# Mutating a minibinder against a Variovorax DUF7668 protein

The target was a DUF7668 domain-containing protein from Variovorax.

Target sequence: MNDEFRAQAYKLLSEFIRAISQDDRQELKNQFNVSEALAEEIQEMVREYYPNEKFSLGIAPFESAFSTEKSKRPNIEFFEMNDSSRWGAECVLWINNKPSEPILHVELFGQTSNLKLQYKYIGS

Starting binder sequence: MTAEERKAILKPMKRFLVRLLIRIQDGTYTPEQRAAAEEAEDTADEMLRIVLELEKEVKAAEQ

All structures and effects on binding were computed predictions, not measurements.

## 1. K14R

The predicted interaction with the target benefited from K14R. In the binder's first helix, Lys14 had rested against target Glu41 and formed a salt bridge with it. Arginine kept both contacts and added a bridge to target Glu48, probably because its broad guanidinium group could span neighbouring carboxylates. This variant became the reference, the design on which further mutations were made.

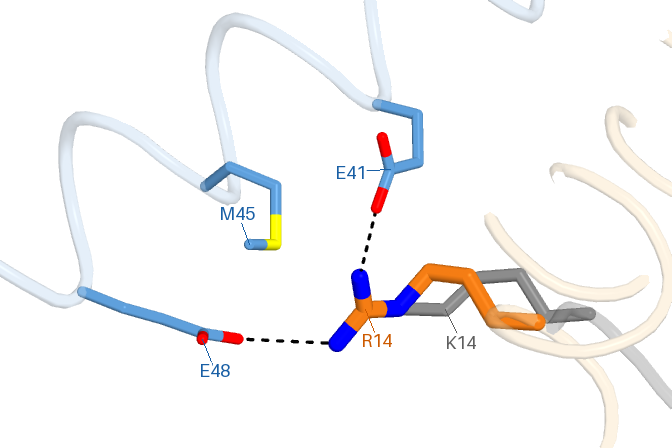
K14R beside target Glu41, Met45 and Glu48, with the old side chain gray, the new one orange and target residues blue. Throughout, dashed lines are the polar contacts of just the one model drawn; the text goes by what most predictions agree on, which may be fewer bonds.

## 2. L21Q

The model placed L21Q far below the reference. Binder Leu21 had only grazed target Ser35 and Leu38, yet glutamine left no reliable bound arrangement. Such light contact did not explain the loss, although the leucine may have supported the binder's own fold.

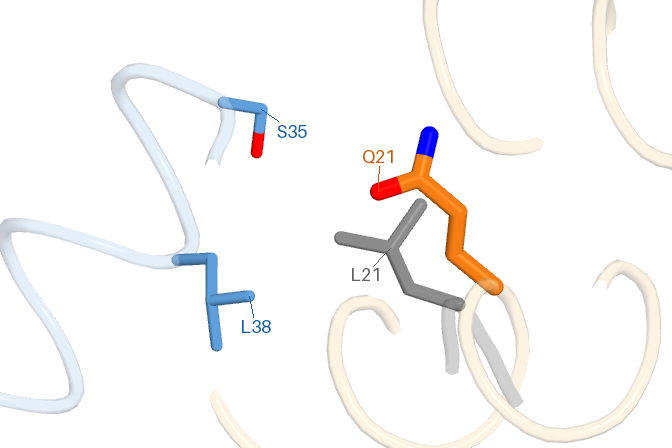
L21Q beside target Ser35 and Leu38.

## 3. L48F

Under L48F, binding was predicted to be strongly disfavoured. Leu48, in the binder's second helix, had sat against target Ala37. With phenylalanine, the binder could not be placed with confidence, suggesting that a rigid aromatic ring fitted poorly against this target helix.

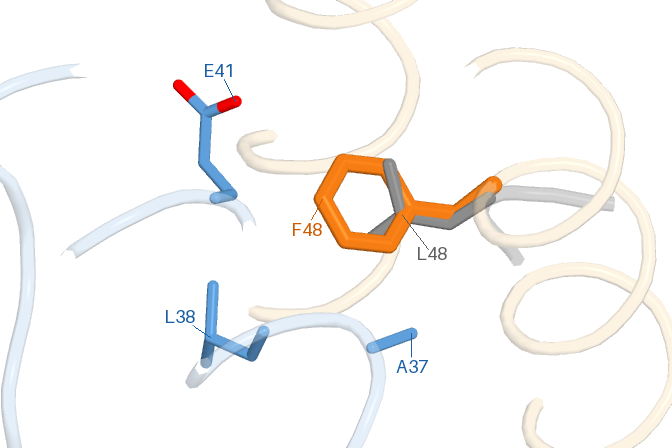
L48F beside target Ala37, Leu38 and Glu41.

## 4. I22R/R49Y

The modelled interface of I22R/R49Y was far worse than that of the reference. Binder Ile22 had packed against target Tyr119 and Lys120, and binder Arg49 against target Ala37. No dependable complex emerged. A positive charge near the target lysine may have been unfavourable, but either mutation could have been responsible.

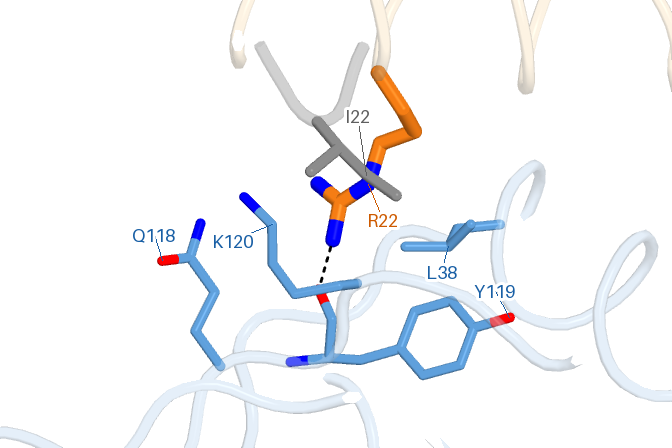
I22R beside target Leu38, Gln118, Tyr119 and Lys120.

## 5. R49G

Per the model, binding after R49G moved sharply downward. Glycine removed the binder side chain that had leaned on target Ala37, and the docking became uncertain. Besides losing that packing, the flexible glycine may have destabilised the second helix.

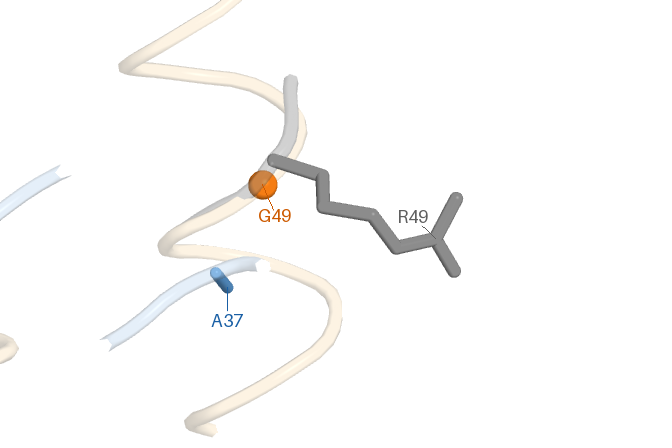
R49G beside target Ala37.

## 6. I22W/Q25S

The predicted interaction was essentially unaffected by I22W/Q25S, which was not carried forward. Binder Trp22 lay against target Gln118 and Lys120 instead of Tyr119 and Lys120. Binder Ser25 lost the glutamine's hydrogen bond to the backbone of target Asn33, while binder Leu48 gained contact with target Leu38. Gains and losses may have cancelled.

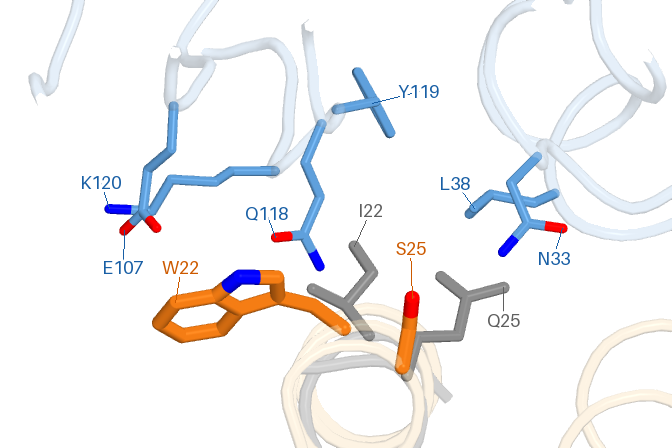
I22W/Q25S beside target Asn33, Leu38, Gln118, Tyr119 and Lys120.

## 7. L52R/K59D

The computation placed L52R/K59D far below the reference, with no convincing bound arrangement. Binder Leu52 had covered target Ala37, Glu40 and Glu41, and binder Lys59 had formed a salt bridge with target Glu44. Arginine may have spoiled the nonpolar packing, and aspartate may have repelled the glutamate, but their effects were not separated.

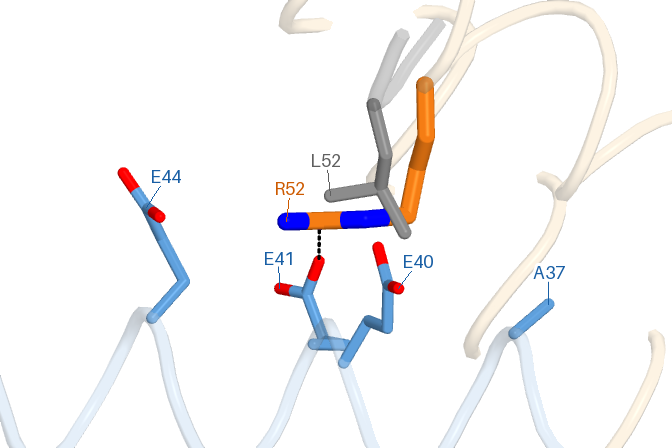
L52R beside target Ala37, Glu40, Glu41 and Glu44.

## 8. D26E

Under D26E, binding was predicted to be favoured, and the variant became the reference. Binder Asp26 had formed salt bridges with target Arg86 and Lys120. Glutamate kept only the Lys120 bridge and remained near the like-charged target Glu107, but it now packed against target Gln118. The reach of its extra methylene group apparently outweighed the lost bridge.

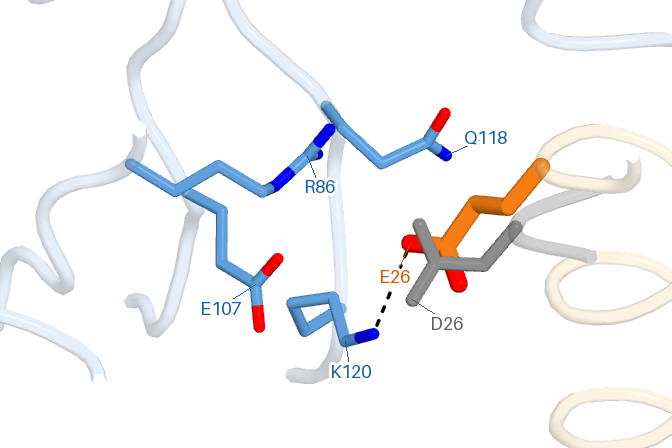
D26E beside target Arg86, Glu107, Gln118 and Lys120.

## 9. V18A

The modelled interaction benefited from V18A, which was retained. Binder Val18 had touched target Leu38 and Glu41, whereas alanine touched only Glu41. Binder Lys11 gained packing and a salt bridge with target Glu48, and binder Arg14 reached target Glu44. In exchange, binder Gln25 lost its hydrogen bond to target Asn33, and binder Leu52 its contact with target Glu41. The smaller side chain perhaps let the first helix settle better along the acidic surface.

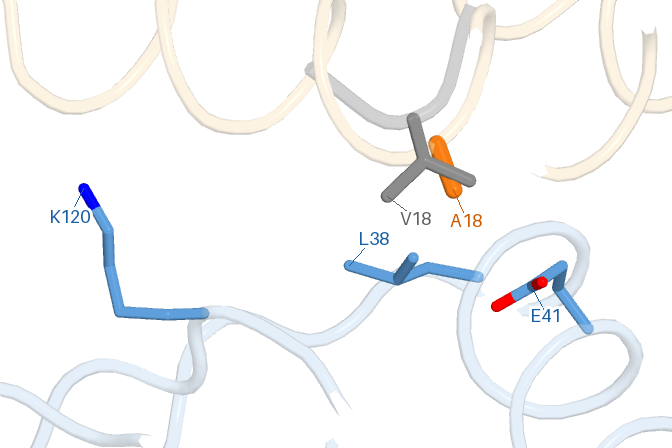
V18A beside target Leu38, Glu41 and Lys120.

## 10. L48Y

The predicted interface of L48Y was much worse than that of the reference. Binder Leu48 had nestled among target Ala37, Leu38 and Glu41. Tyrosine traded Leu38 for target Glu40 and hydrogen-bonded to the side chain and backbone of Glu41, but the binder shifted. Although binder Gln25 regained its bond to target Asn33, target Glu48 lost its packing with binder Lys11 and its bridge to binder Arg14. Accommodating the ring seemingly cost more than the new bonds returned.

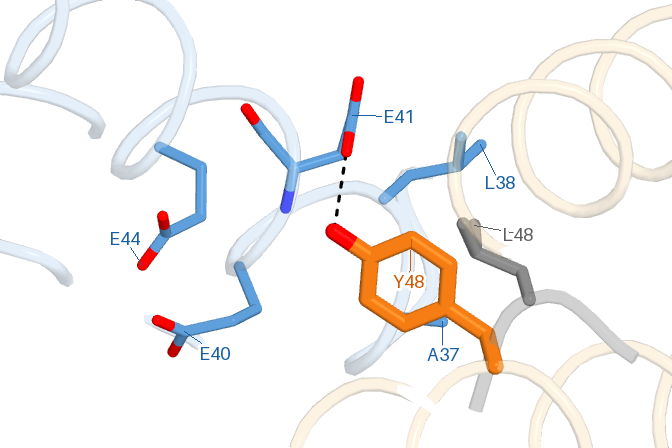
L48Y beside target Ala37, Leu38, Glu40 and Glu41.

## 11. Q25P

Per the model, binding after Q25P moved neither appreciably up nor down, so the reference stood. Binder Gln25 had by then only brushed target Asn33 and Gln118, and proline made no lasting contact. Proline usually disrupts helices, but may have been tolerated near the end of this one.

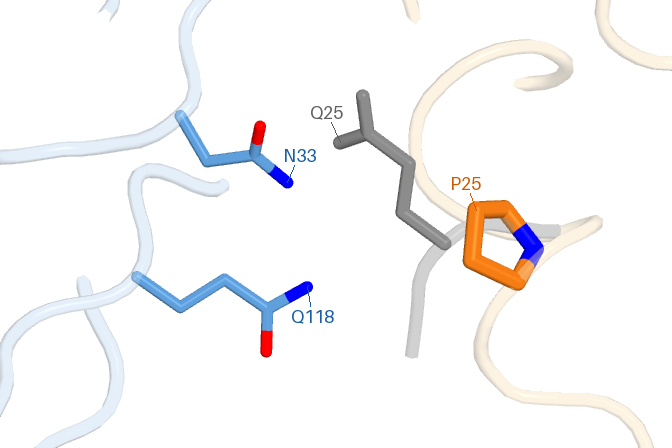
Q25P beside target Asn33 and Gln118.

## 12. R14K

The model ranked the reversion R14K below the reference. Binder Lys14 bridged target Glu41 and Glu44 rather than Glu41 and Glu48, and no longer packed against Glu44. Binder Arg15 picked up a bridge to Glu48 but lost its hydrogen bond to the backbone of target Ile122. With charge unchanged, the result again suggested that arginine's shape and reach mattered.

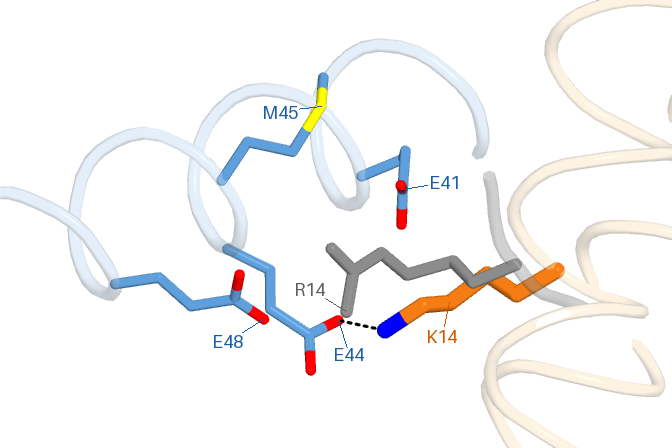
R14K beside target Glu41, Glu44, Met45 and Glu48.

## 13. R15H

Under R15H, binding was expected to be about the same, and arginine was kept. Binder Arg15 had bridged target Glu41, rested on target Met45 and hydrogen-bonded to the backbone of target Ile122. Histidine merely skimmed the surface, so these contacts apparently contributed little net benefit.

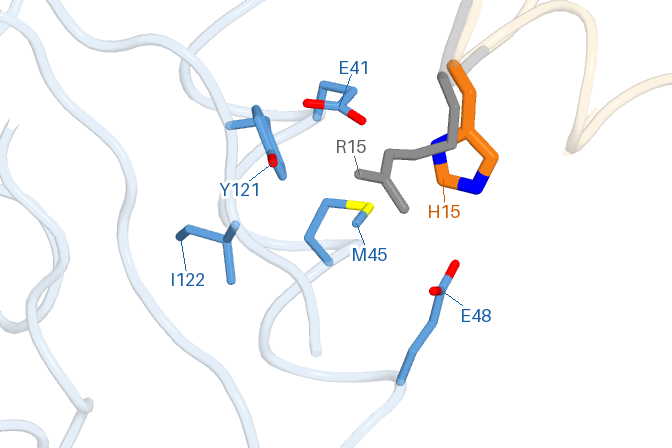
R15H beside target Glu41, Met45, Glu48 and Ile122.

## 14. K11Q/I22V

The computed interface of K11Q/I22V was roughly equal to that of the reference, which stayed in place. Binder Gln11 replaced the salt bridge to target Glu48 with a hydrogen bond. Binder Val22 still met target Tyr119 and Lys120 but no longer reached Leu38. Binder Arg15 and Glu26 also lost salt bridges, so the remaining contacts seemingly sufficed.

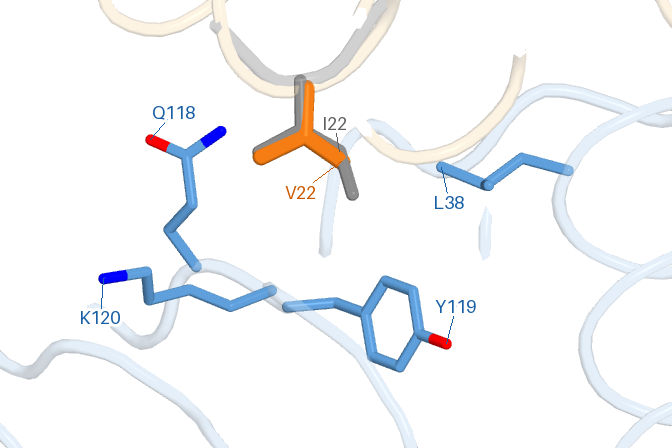
I22V beside target Leu38, Gln118, Tyr119 and Lys120.

## 15. I22T/T28K

Predicted binding after I22T/T28K moved upward, and both mutations entered the reference. Binder Thr22 preserved isoleucine's packing against target Leu38, Tyr119 and Lys120, and added a hydrogen bond to the Lys120 backbone. Binder loop position 28 made no persistent target contact before or after.

The backbone of binder Gln25 also bonded to target Gln118, although target Lys120 lost its bridge to binder Glu26 and came near the like-charged binder Arg19. Threonine, branched yet polar, plausibly suited this target strand, but a contribution from Lys28 could not be excluded.

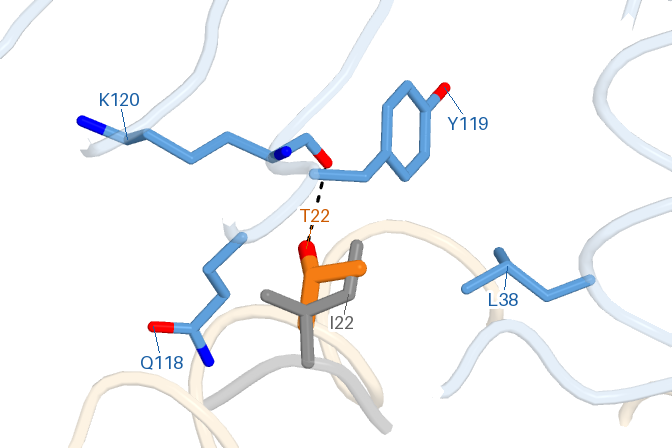
I22T beside target Leu38, Gln118, Tyr119 and Lys120.

## 16. E26N/L48F

The predicted interaction suffered greatly from E26N/L48F, and no trustworthy complex emerged. Binder Glu26 had lain against target Lys120, and binder Leu48 against target Ala37, Leu38 and Glu41. Because L48F alone had been damaging earlier, it was the likelier cause, while the effect of E26N remained unknown.

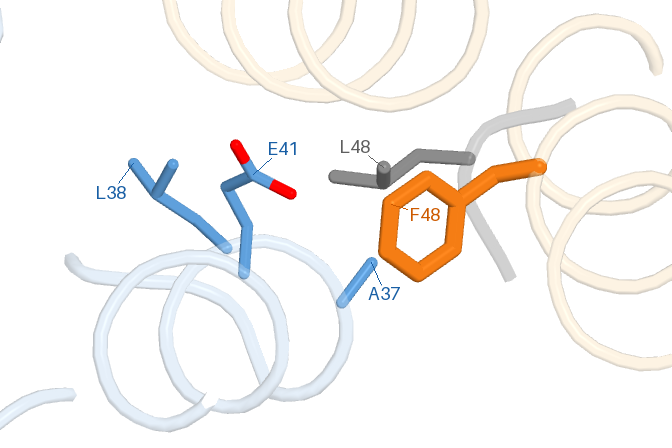
L48F beside target Ala37, Leu38 and Glu41.

## 17. L48N

The model placed L48N far below the reference. Binder Asn48 kept contact with target Leu38 but left Ala37 and Glu41, instead hydrogen-bonding to target Ser35 and the backbones of Asn33 and Ser35. The binder docked differently, suggesting that leucine's nonpolar fit had helped set its orientation.

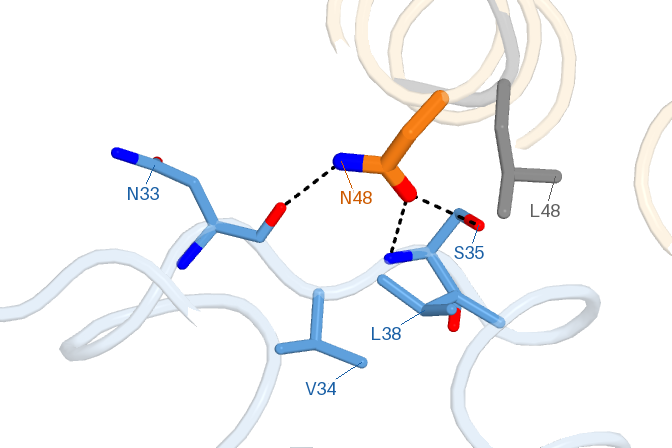
L48N beside target Asn33, Val34, Ser35 and Leu38, with the old binder superimposed on the new pose.

## The resulting design and the target's preferences

The best design was variant 15, which carried K14R/V18A/I22T/D26E/T28K. It had a confidently modelled interface and was predicted to bind far better than the starting binder.

Final binder sequence: MTAEERKAILKPMRRFLARLLTRIQEGKYTPEQRAAAEEAEDTADEMLRIVLELEKEVKAAEQ

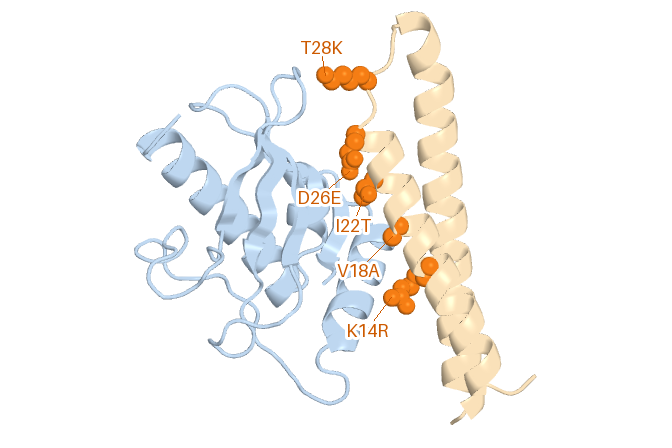
The final complex, with the target pale blue, the binder pale orange and side chains that differ from the start as orange spheres.

The predictions favoured positive binder side chains along the target's acidic helix, especially arginine over lysine at position 14. In the final design, binder Lys11, Arg15, Lys56 and Lys59 also paired with target glutamates, although replacements at 11 and 15 were tolerated. Nearby, binder position 18 did better with alanine than with valine.

Against the target strand around Lys120, the predictions favoured glutamate over aspartate at binder position 26, and a threonine at 22 that both packed and hydrogen-bonded, tested only alongside Lys28. Binder position 25 was permissive.

Around target Ala37 and Leu38, they favoured keeping binder Leu21, Leu48 and Arg49, along with the Leu52 and Lys59 pair further along the second helix. The binder changes to avoid were glutamine at 21, glycine at 49, the combinations I22R/R49Y and L52R/K59D, and aromatic or polar replacements for Leu48, even those that added hydrogen bonds.